Engineer: Which surface of the target does this binder cover? The target is a single-stranded DNA-binding protein from Nitrospinota, and the design is an 84-residue minibinder.

Target sequence: MASFNKVLLMGNLTRDPELRYTASGAAVASFGIAVNRKFKQGDEWKDDVCFVDITVWGKQGENCAEYLSKGRPVFIEGYLRFSSWEGDGGQKRNKLDVTANTVQFLGGRGDGQRSGPNDPGDSSGMPPGDDDVPF

Starting binder: SSPQRAAAEEAFRVFRRIENGDYDEDNVEIISIKRESEDDDNSLFFVIIEYYDGGRYTYYYMKIRFNKKTRKAKVLSVKRKESQ

Computed backbone of the complex, before any changes:
């Protein structure tokens, strides 16, 4: 055994979690985090940001979708996953993202908020027109 | 189980009724489930089902009410769009 793959991250969500389900009932949550640091360049402090895509499976993923929102702080322990595929027109595409083994929610719970800064309101995403289906 | 799972299960139940068993489960997925609003009694979810029939994608857009007291979800409306 000559390999090891572990990632530890602490950062803030860049968007609300996106939750998906397979027909068999497997849950998958996806979101991004921003990992900031400050560094000194000459006399000035500068910001550096690393953006990381996170995937969370199962019950933990459902919990992320329920309780997290854009801006919330989290700690992530997981591993890098490499994906490759062909895009439109035969272009080779690839991606590194993190699959979480553990997501710890940091802060925020004491203020009672459960959603991002805006209510989900009228932005339903329903297509217009006469596509209603009886059910 | 979670409100999202209850909404997902109800969405699939309604999808299966609409398709009347004429579909391949490997080609069906909820690709988005979001809480649009919430009050003391209910949550309103917006759910998108993607179905691939071997030639084209069909999308089902559902509004689903989850009742916090009964813990049951009910589809309120469905719209269907095909991609060509």
């Amino acid at each position: 055994m000559a390999s090891f793959n572990k990632v530890l991250l602490m950062g803030n969500l860049t968007r609300d979690p996106e939750l998906r389900y397979t027909a068999s009932g497997a849950a998958v949550a996806s979101f991004g985090i921003a990992v900031n640091r400050k560094f000194k360049q000459g006399d000035e402090w500068k910001d550096d940001v690393c953006f990381v895509d996170i995937t969370v499976w199962g019950k933990q993923g459902e919990n992320c979708a329920e309780y997290l929102s854009k801006g919330r702080p989290v700690f992530i322990e997981g591993y890098l996953r490499f994906s490759s595929w062909e895009g439109d027109g035969g272009q080779k595409r690839n991606k590194l993202d993190v699959t979480a083994n553990t997501v710890q929610f940091l802060g925020g719970r004491g203020d009672g908020q459960r959603s991002g800064p805006n209510d989900p309101g009228d932005s339903s995403g329903m297509p217009p027109g006469d596509d209603d289906v009886p059910f | 189980s979670s409100p999202q799972r209850a909404a997902a299960e109800e969405a699939f139940r309604v999808f299966r009724r609409i398709e009347n068993g004429d579909y391949d489960e490997d080609n069906v997925e909820i690709i988005s489930i979001k809480r649009e609003s919430e009050d003391d009694d209910n949550s309103l979810f917006f759910v998108i089902i993607e179905y691939y029939d071997g030639g084209r994608y069909t999308y089902y857009y559902m509004k689903i009410r989850f009742n916090k007291k009964t813990r049951k979800a009910k589809v309120l409306s469905v719209k269907r769009k095909e991609s060509q």

Analyst: It covers the target's strand from Leu19 to Tyr21, the loop just after it, a helix bearing Glu62 and Glu66, and the C-terminal tail from Ser124 to Phe135. All structures and binding effects here are computed, not measured. Each variant is compared with the baseline, the best design so far.

Engineer: Does the binder's Glu29Gln variant bind less well than the starting design?

Analyst: Yes, it is predicted to bind less well. Glu29, on the binder's first strand, forms a salt bridge with target Arg20. Glutamine is similar in size but neutral and only grazes that region, which suggests the charge matters.

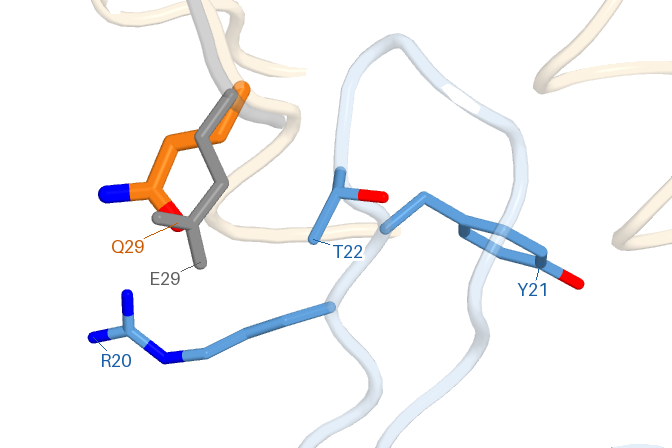
Glu29Gln, with the old side chain gray, the new one orange, and target Arg20, Tyr21 and Thr22 blue. Here and below, any dashes link polar atoms that lie close in one sampled model; the text counts only contacts that most of the models share.

Engineer: What is your best estimate: does Ser32Phe strengthen, weaken or preserve binding?

Analyst: Preserves it, by this estimate. Either side chain at this first-strand position only brushes target Leu19. New contacts elsewhere, including a salt bridge from binder Lys34 to target Asp16, bring no clear gain, so serine stays.

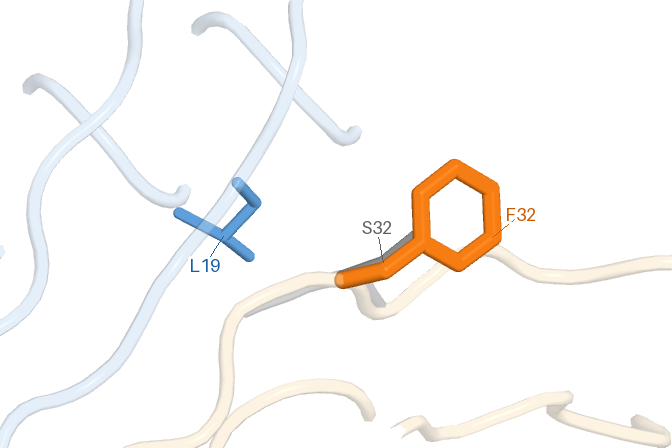
Ser32Phe beside target Leu19.

Engineer: State how Arg16Leu alters the interaction.

Analyst: The predicted interaction is diminished. Arg16, on the binder's first helix, hydrogen-bonds to the backbone of target Ala23. Leucine's side chain cannot donate that bond and finds no lasting contact, which may contribute.

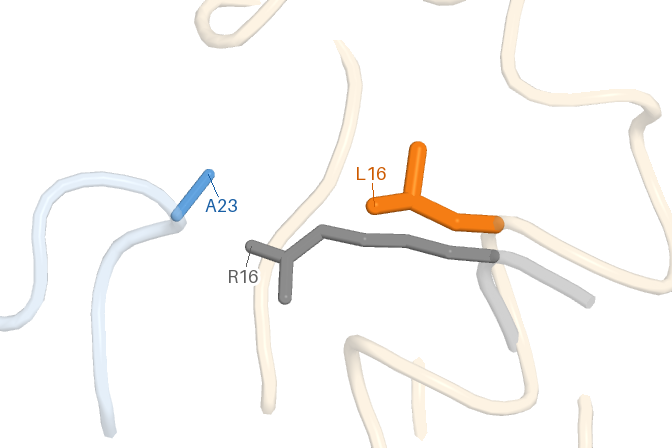
Arg16Leu beside target Ala23.

Engineer: Weaker or stronger: the binder with Arg5Tyr?

Analyst: Weaker, in the model. Arg5, early in the same helix, lies against target Tyr21, forms a salt bridge with Glu62 and hydrogen-bonds to the Gly25 backbone. Tyrosine keeps the position's backbone bond to Tyr21 but otherwise just rests on Gly25. Its rigid ring may suit this spot poorly.

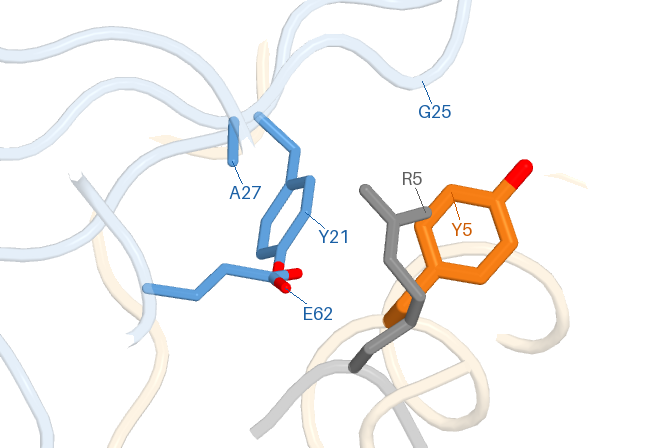
Arg5Tyr with target Tyr21, Gly25, Ala27 and Glu62.

Engineer: Is binding preserved, improved or reduced following Val28Gly?

Analyst: Preserved, as computed, and the baseline is unchanged. This first-strand valine hardly reaches target Thr22 and Ala23, and glycine only skims Ala23. Binder Glu29 gains contact with Thr22, while binder Phe12 loses both residues and Arg16 loses its Ala23 bond. That bond alone therefore seems not to explain the Arg16Leu result.

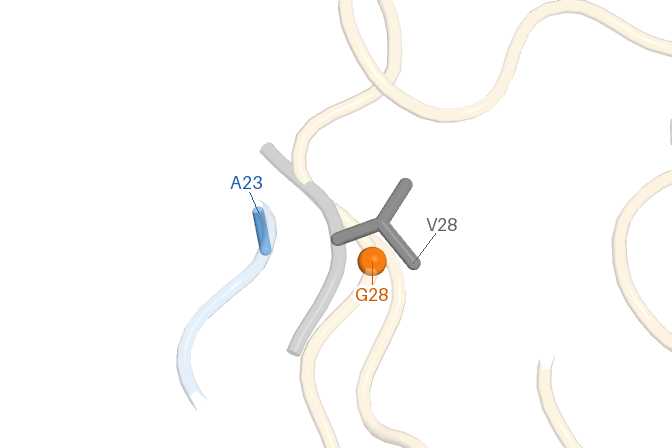
Val28Gly near target Ala23.

Engineer: Does the Ile33Trp variant bind less well than the baseline?

Analyst: Yes, far less well, by prediction. Ile33, on the first strand, pairs its backbone with target Leu19 and nestles against Leu19 and Tyr21. With tryptophan, the binder cannot be placed reliably. The large ring plausibly keeps the two strands from pairing.

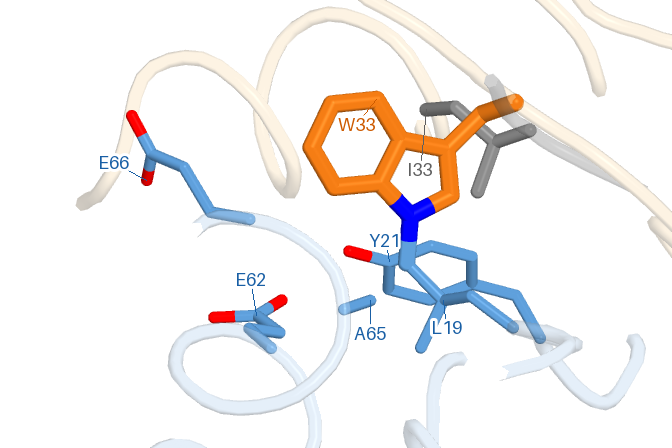
Ile33Trp with target Leu19, Tyr21, Glu62, Ala65 and Glu66.

Engineer: Would you estimate that Glu36Gln strengthens, weakens or preserves binding?

Analyst: Preserves it, by this estimate. Glu36, further along that strand, rests against target Ser124, whereas glutamine only brushes Pro117 and Asp119 in the tail. Binder Phe46 also loses Ser124, so contact there looks dispensable. The substitution is not kept.

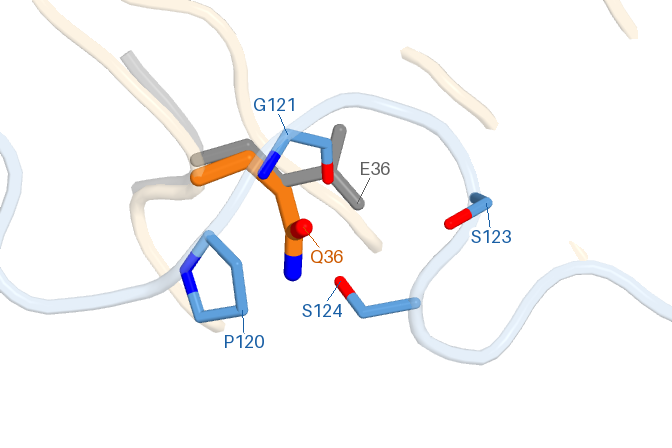
Glu36Gln with target Pro120, Gly121, Ser123 and Ser124.

Engineer: How does Phe46Tyr alter the interaction?

Analyst: It leaves the modelled interaction about the same. Phe46, on the binder's second strand, contacts target Ser124, Gly125 and Met126. Tyrosine keeps the latter two and adds a hydrogen bond to the Gly125 backbone. That may merely replace a bond to water, and phenylalanine stays.

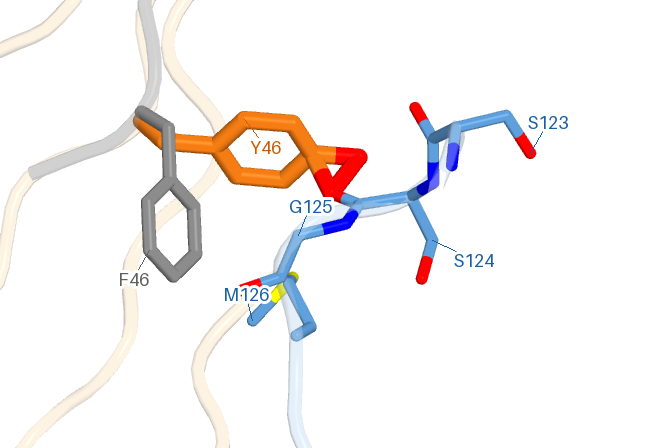
Phe46Tyr with target Ser124, Gly125 and Met126.

Engineer: Weaker or stronger with Arg5Gly?

Analyst: Stronger, by prediction, and it becomes the baseline. Glycine keeps the backbone bond to target Tyr21 and gives up all of arginine's side-chain contacts, so the contacts do not explain the gain. Since tyrosine and glycine both lose the salt bridge to target Glu62, that loss cannot account for their opposite outcomes. Perhaps less bulk lets the helix settle more comfortably.

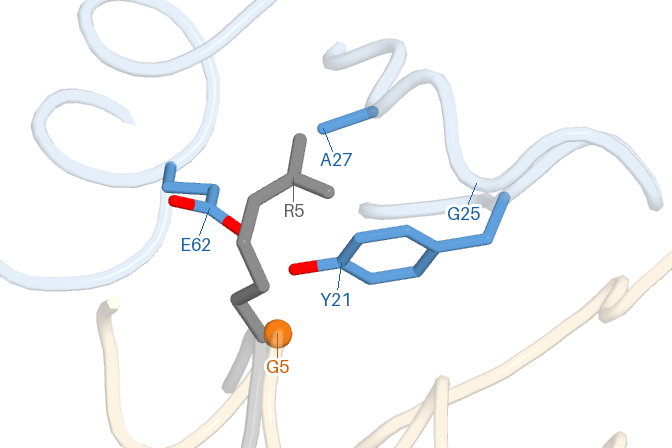
Arg5Gly with target Tyr21, Gly25, Ala27 and Glu62.

Engineer: On that baseline, is binding preserved, improved or reduced following Ser32Lys?

Analyst: Preserved, in the model, and serine again stays. Lysine makes the same glancing contact with target Leu19. With small, aromatic and charged side chains faring alike, this position appears to contribute little.

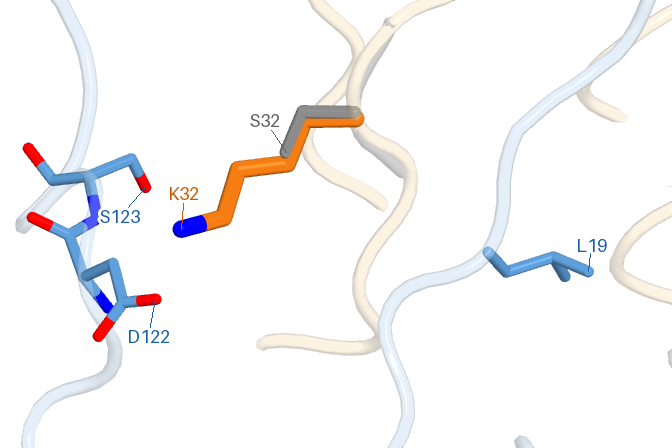
Ser32Lys with target Leu19, Asp122 and Ser123.

Engineer: Does the Glu29Met variant bind less well than the baseline?

Analyst: Yes, predicted binding is much weaker. Methionine lies against target Arg20 and Thr22 but cannot form the salt bridge, and binder Lys79 and Lys81 lose contacts with target Asp131. Neither a polar nor a greasy neutral residue replaces glutamate, pointing again to its charge.

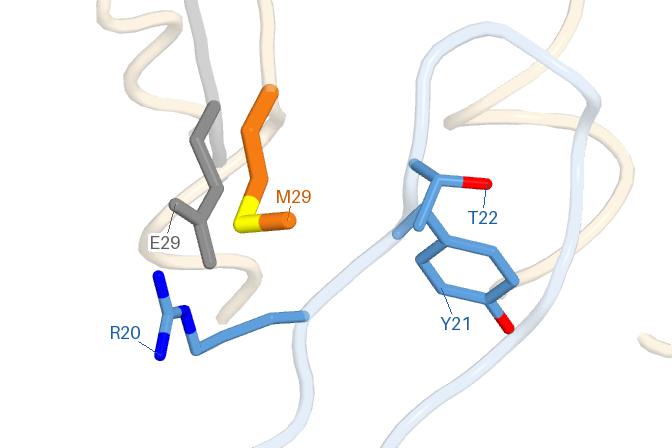
Glu29Met with target Arg20, Tyr21 and Thr22.

Engineer: Your best estimate for Phe12Trp: does it strengthen, weaken or preserve binding?

Analyst: Weakens it greatly, by this estimate. In the starting design, Phe12 reaches from the binder's helix to target Tyr21, Thr22 and Ala23. Tryptophan yields no trustworthy arrangement of the complex, so I can only infer that its larger ring does not fit.

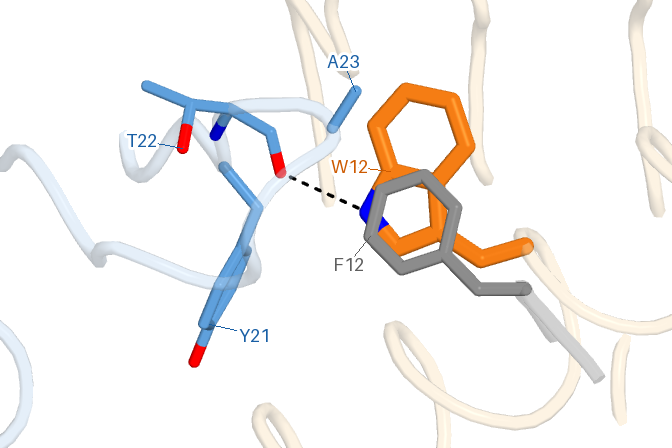
Phe12Trp with target Tyr21, Thr22 and Ala23.

Engineer: State how Arg16Val alters the interaction.

Analyst: The computed interaction is sharply diminished. Like leucine, valine loses the bond to target Ala23 and makes no stable contact in its place. Arginine's length or charge may matter beyond that bond, and valine, branched close to the backbone, also tends to suit helices poorly.

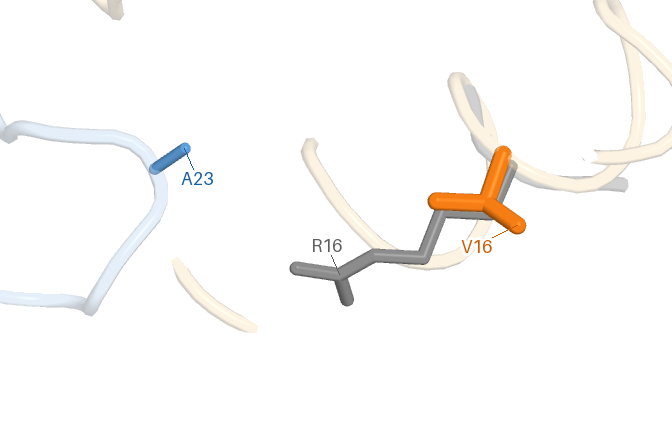
Arg16Val beside target Ala23.

Engineer: Weaker or stronger: the binder with Ile30Asp?

Analyst: Much weaker, as modelled. Ile30, on the first strand, holds target Tyr21 through both backbone pairing and side-chain packing. Aspartate trades these for a salt bridge with target Arg20, and binder Ser2, Gln4 and Gly5 lose their existing hydrogen bonds to the target. A new charge pair apparently cannot make up for releasing Tyr21.

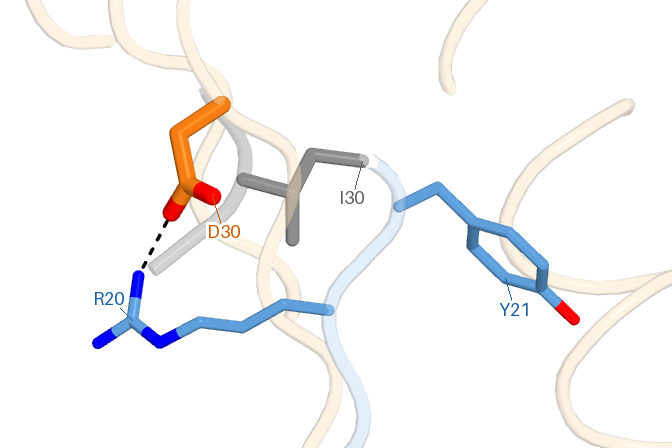
Ile30Asp with target Arg20 and Tyr21.

Engineer: Is binding preserved, improved or reduced following Gln4Phe?

Analyst: Improved, by prediction, so it joins Arg5Gly in the baseline. Gln4, near the start of the binder's helix, touches target Leu19 and hydrogen-bonds to Glu66. Phenylalanine spreads across Leu19, Ala65 and Glu66, probably burying more nonpolar surface between the target's strand and helix. The gain comes even though binder Arg16 loses its bond to target Ala23.

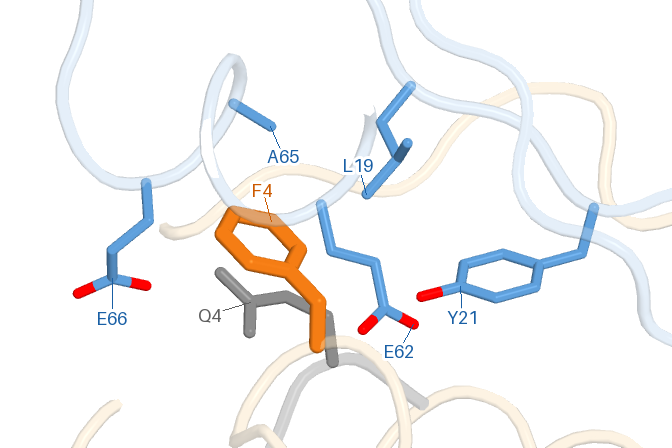
Gln4Phe with target Leu19, Tyr21, Glu62, Ala65 and Glu66.

Engineer: Does the Ser2Ile variant bind less well than this baseline?

Analyst: Yes, less well, in the prediction. Ser2, just ahead of the binder's helix, hydrogen-bonds to target Glu62. Isoleucine instead leans on target Lys59 and Glu62, a charged patch that likely suits a hydroxyl better than a hydrocarbon.

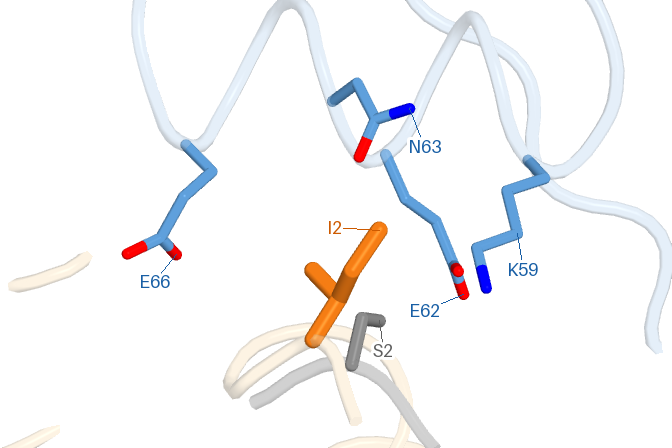
Ser2Ile with target Lys59, Glu62, Asn63 and Glu66.

Engineer: Do you expect Glu38Asp to strengthen, weaken or preserve binding?

Analyst: It is expected to preserve it, and is not carried forward. Glu38, on the first strand, scarcely meets target Gln113 and Arg114. The shorter aspartate keeps the charge and just grazes target Pro117, so there seems little to gain or lose.

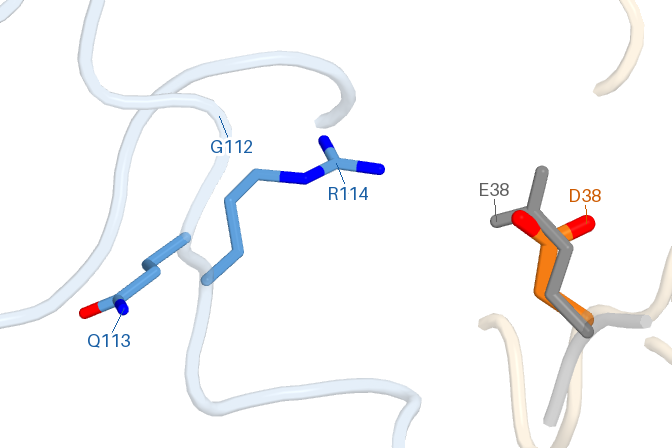
Glu38Asp with target Gly112, Gln113 and Arg114.

Engineer: How does Ile33Tyr alter the interaction?

Analyst: The predicted interaction is greatly diminished. Where isoleucine fits against target Leu19 and Tyr21, tyrosine leaves the binder without a dependable placement. It echoes tryptophan, suggesting that large aromatic rings crowd this strand pairing.

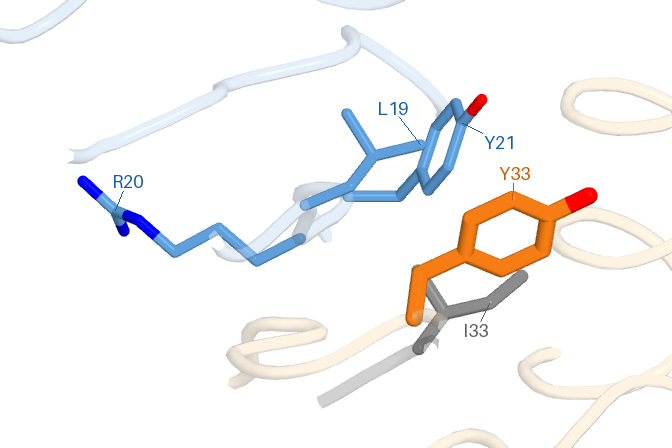
Ile33Tyr with target Leu19, Arg20 and Tyr21.

Engineer: Which design comes out best overall?

Analyst: The one with Gln4Phe+Arg5Gly. It is predicted to bind far better than the start, and its interface is modelled with confidence.

Final binder: SSPFGAAAEEAFRVFRRIENGDYDEDNVEIISIKRESEDDDNSLFFVIIEYYDGGRYTYYYMKIRFNKKTRKAKVLSVKRKESQ

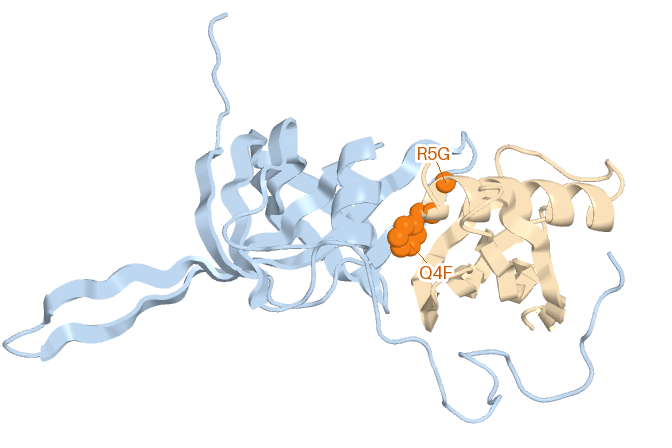
The final complex, with the target pale blue, the binder pale orange, and Gln4Phe+Arg5Gly as orange spheres.

Engineer: What does this target want from a binder?

Analyst: The predictions favor a binder strand paired with the target's Leu19 to Tyr21 stretch, with isoleucines at binder positions 30 and 33 and a negative charge at 29 facing target Arg20. In and beside the binder's helix, they favor a small hydrogen-bonding residue at 2, phenylalanine at 4 and 12, glycine at 5 and arginine at 16.

The target's tail is modelled against binder Val14, Ile18, Phe46, Tyr61 and the fourth strand, including Val78 through Lys81. Of those, only position 46 is varied, and it accepts tyrosine. Binder positions 28, 32, 36 and 38 also tolerate the substitutions tried, without benefit.

The predictions argue against large aromatics at 33, tryptophan at 12, tyrosine at 5, aspartate at 30, neutral residues at 29, and aliphatic replacements at 2 or 16.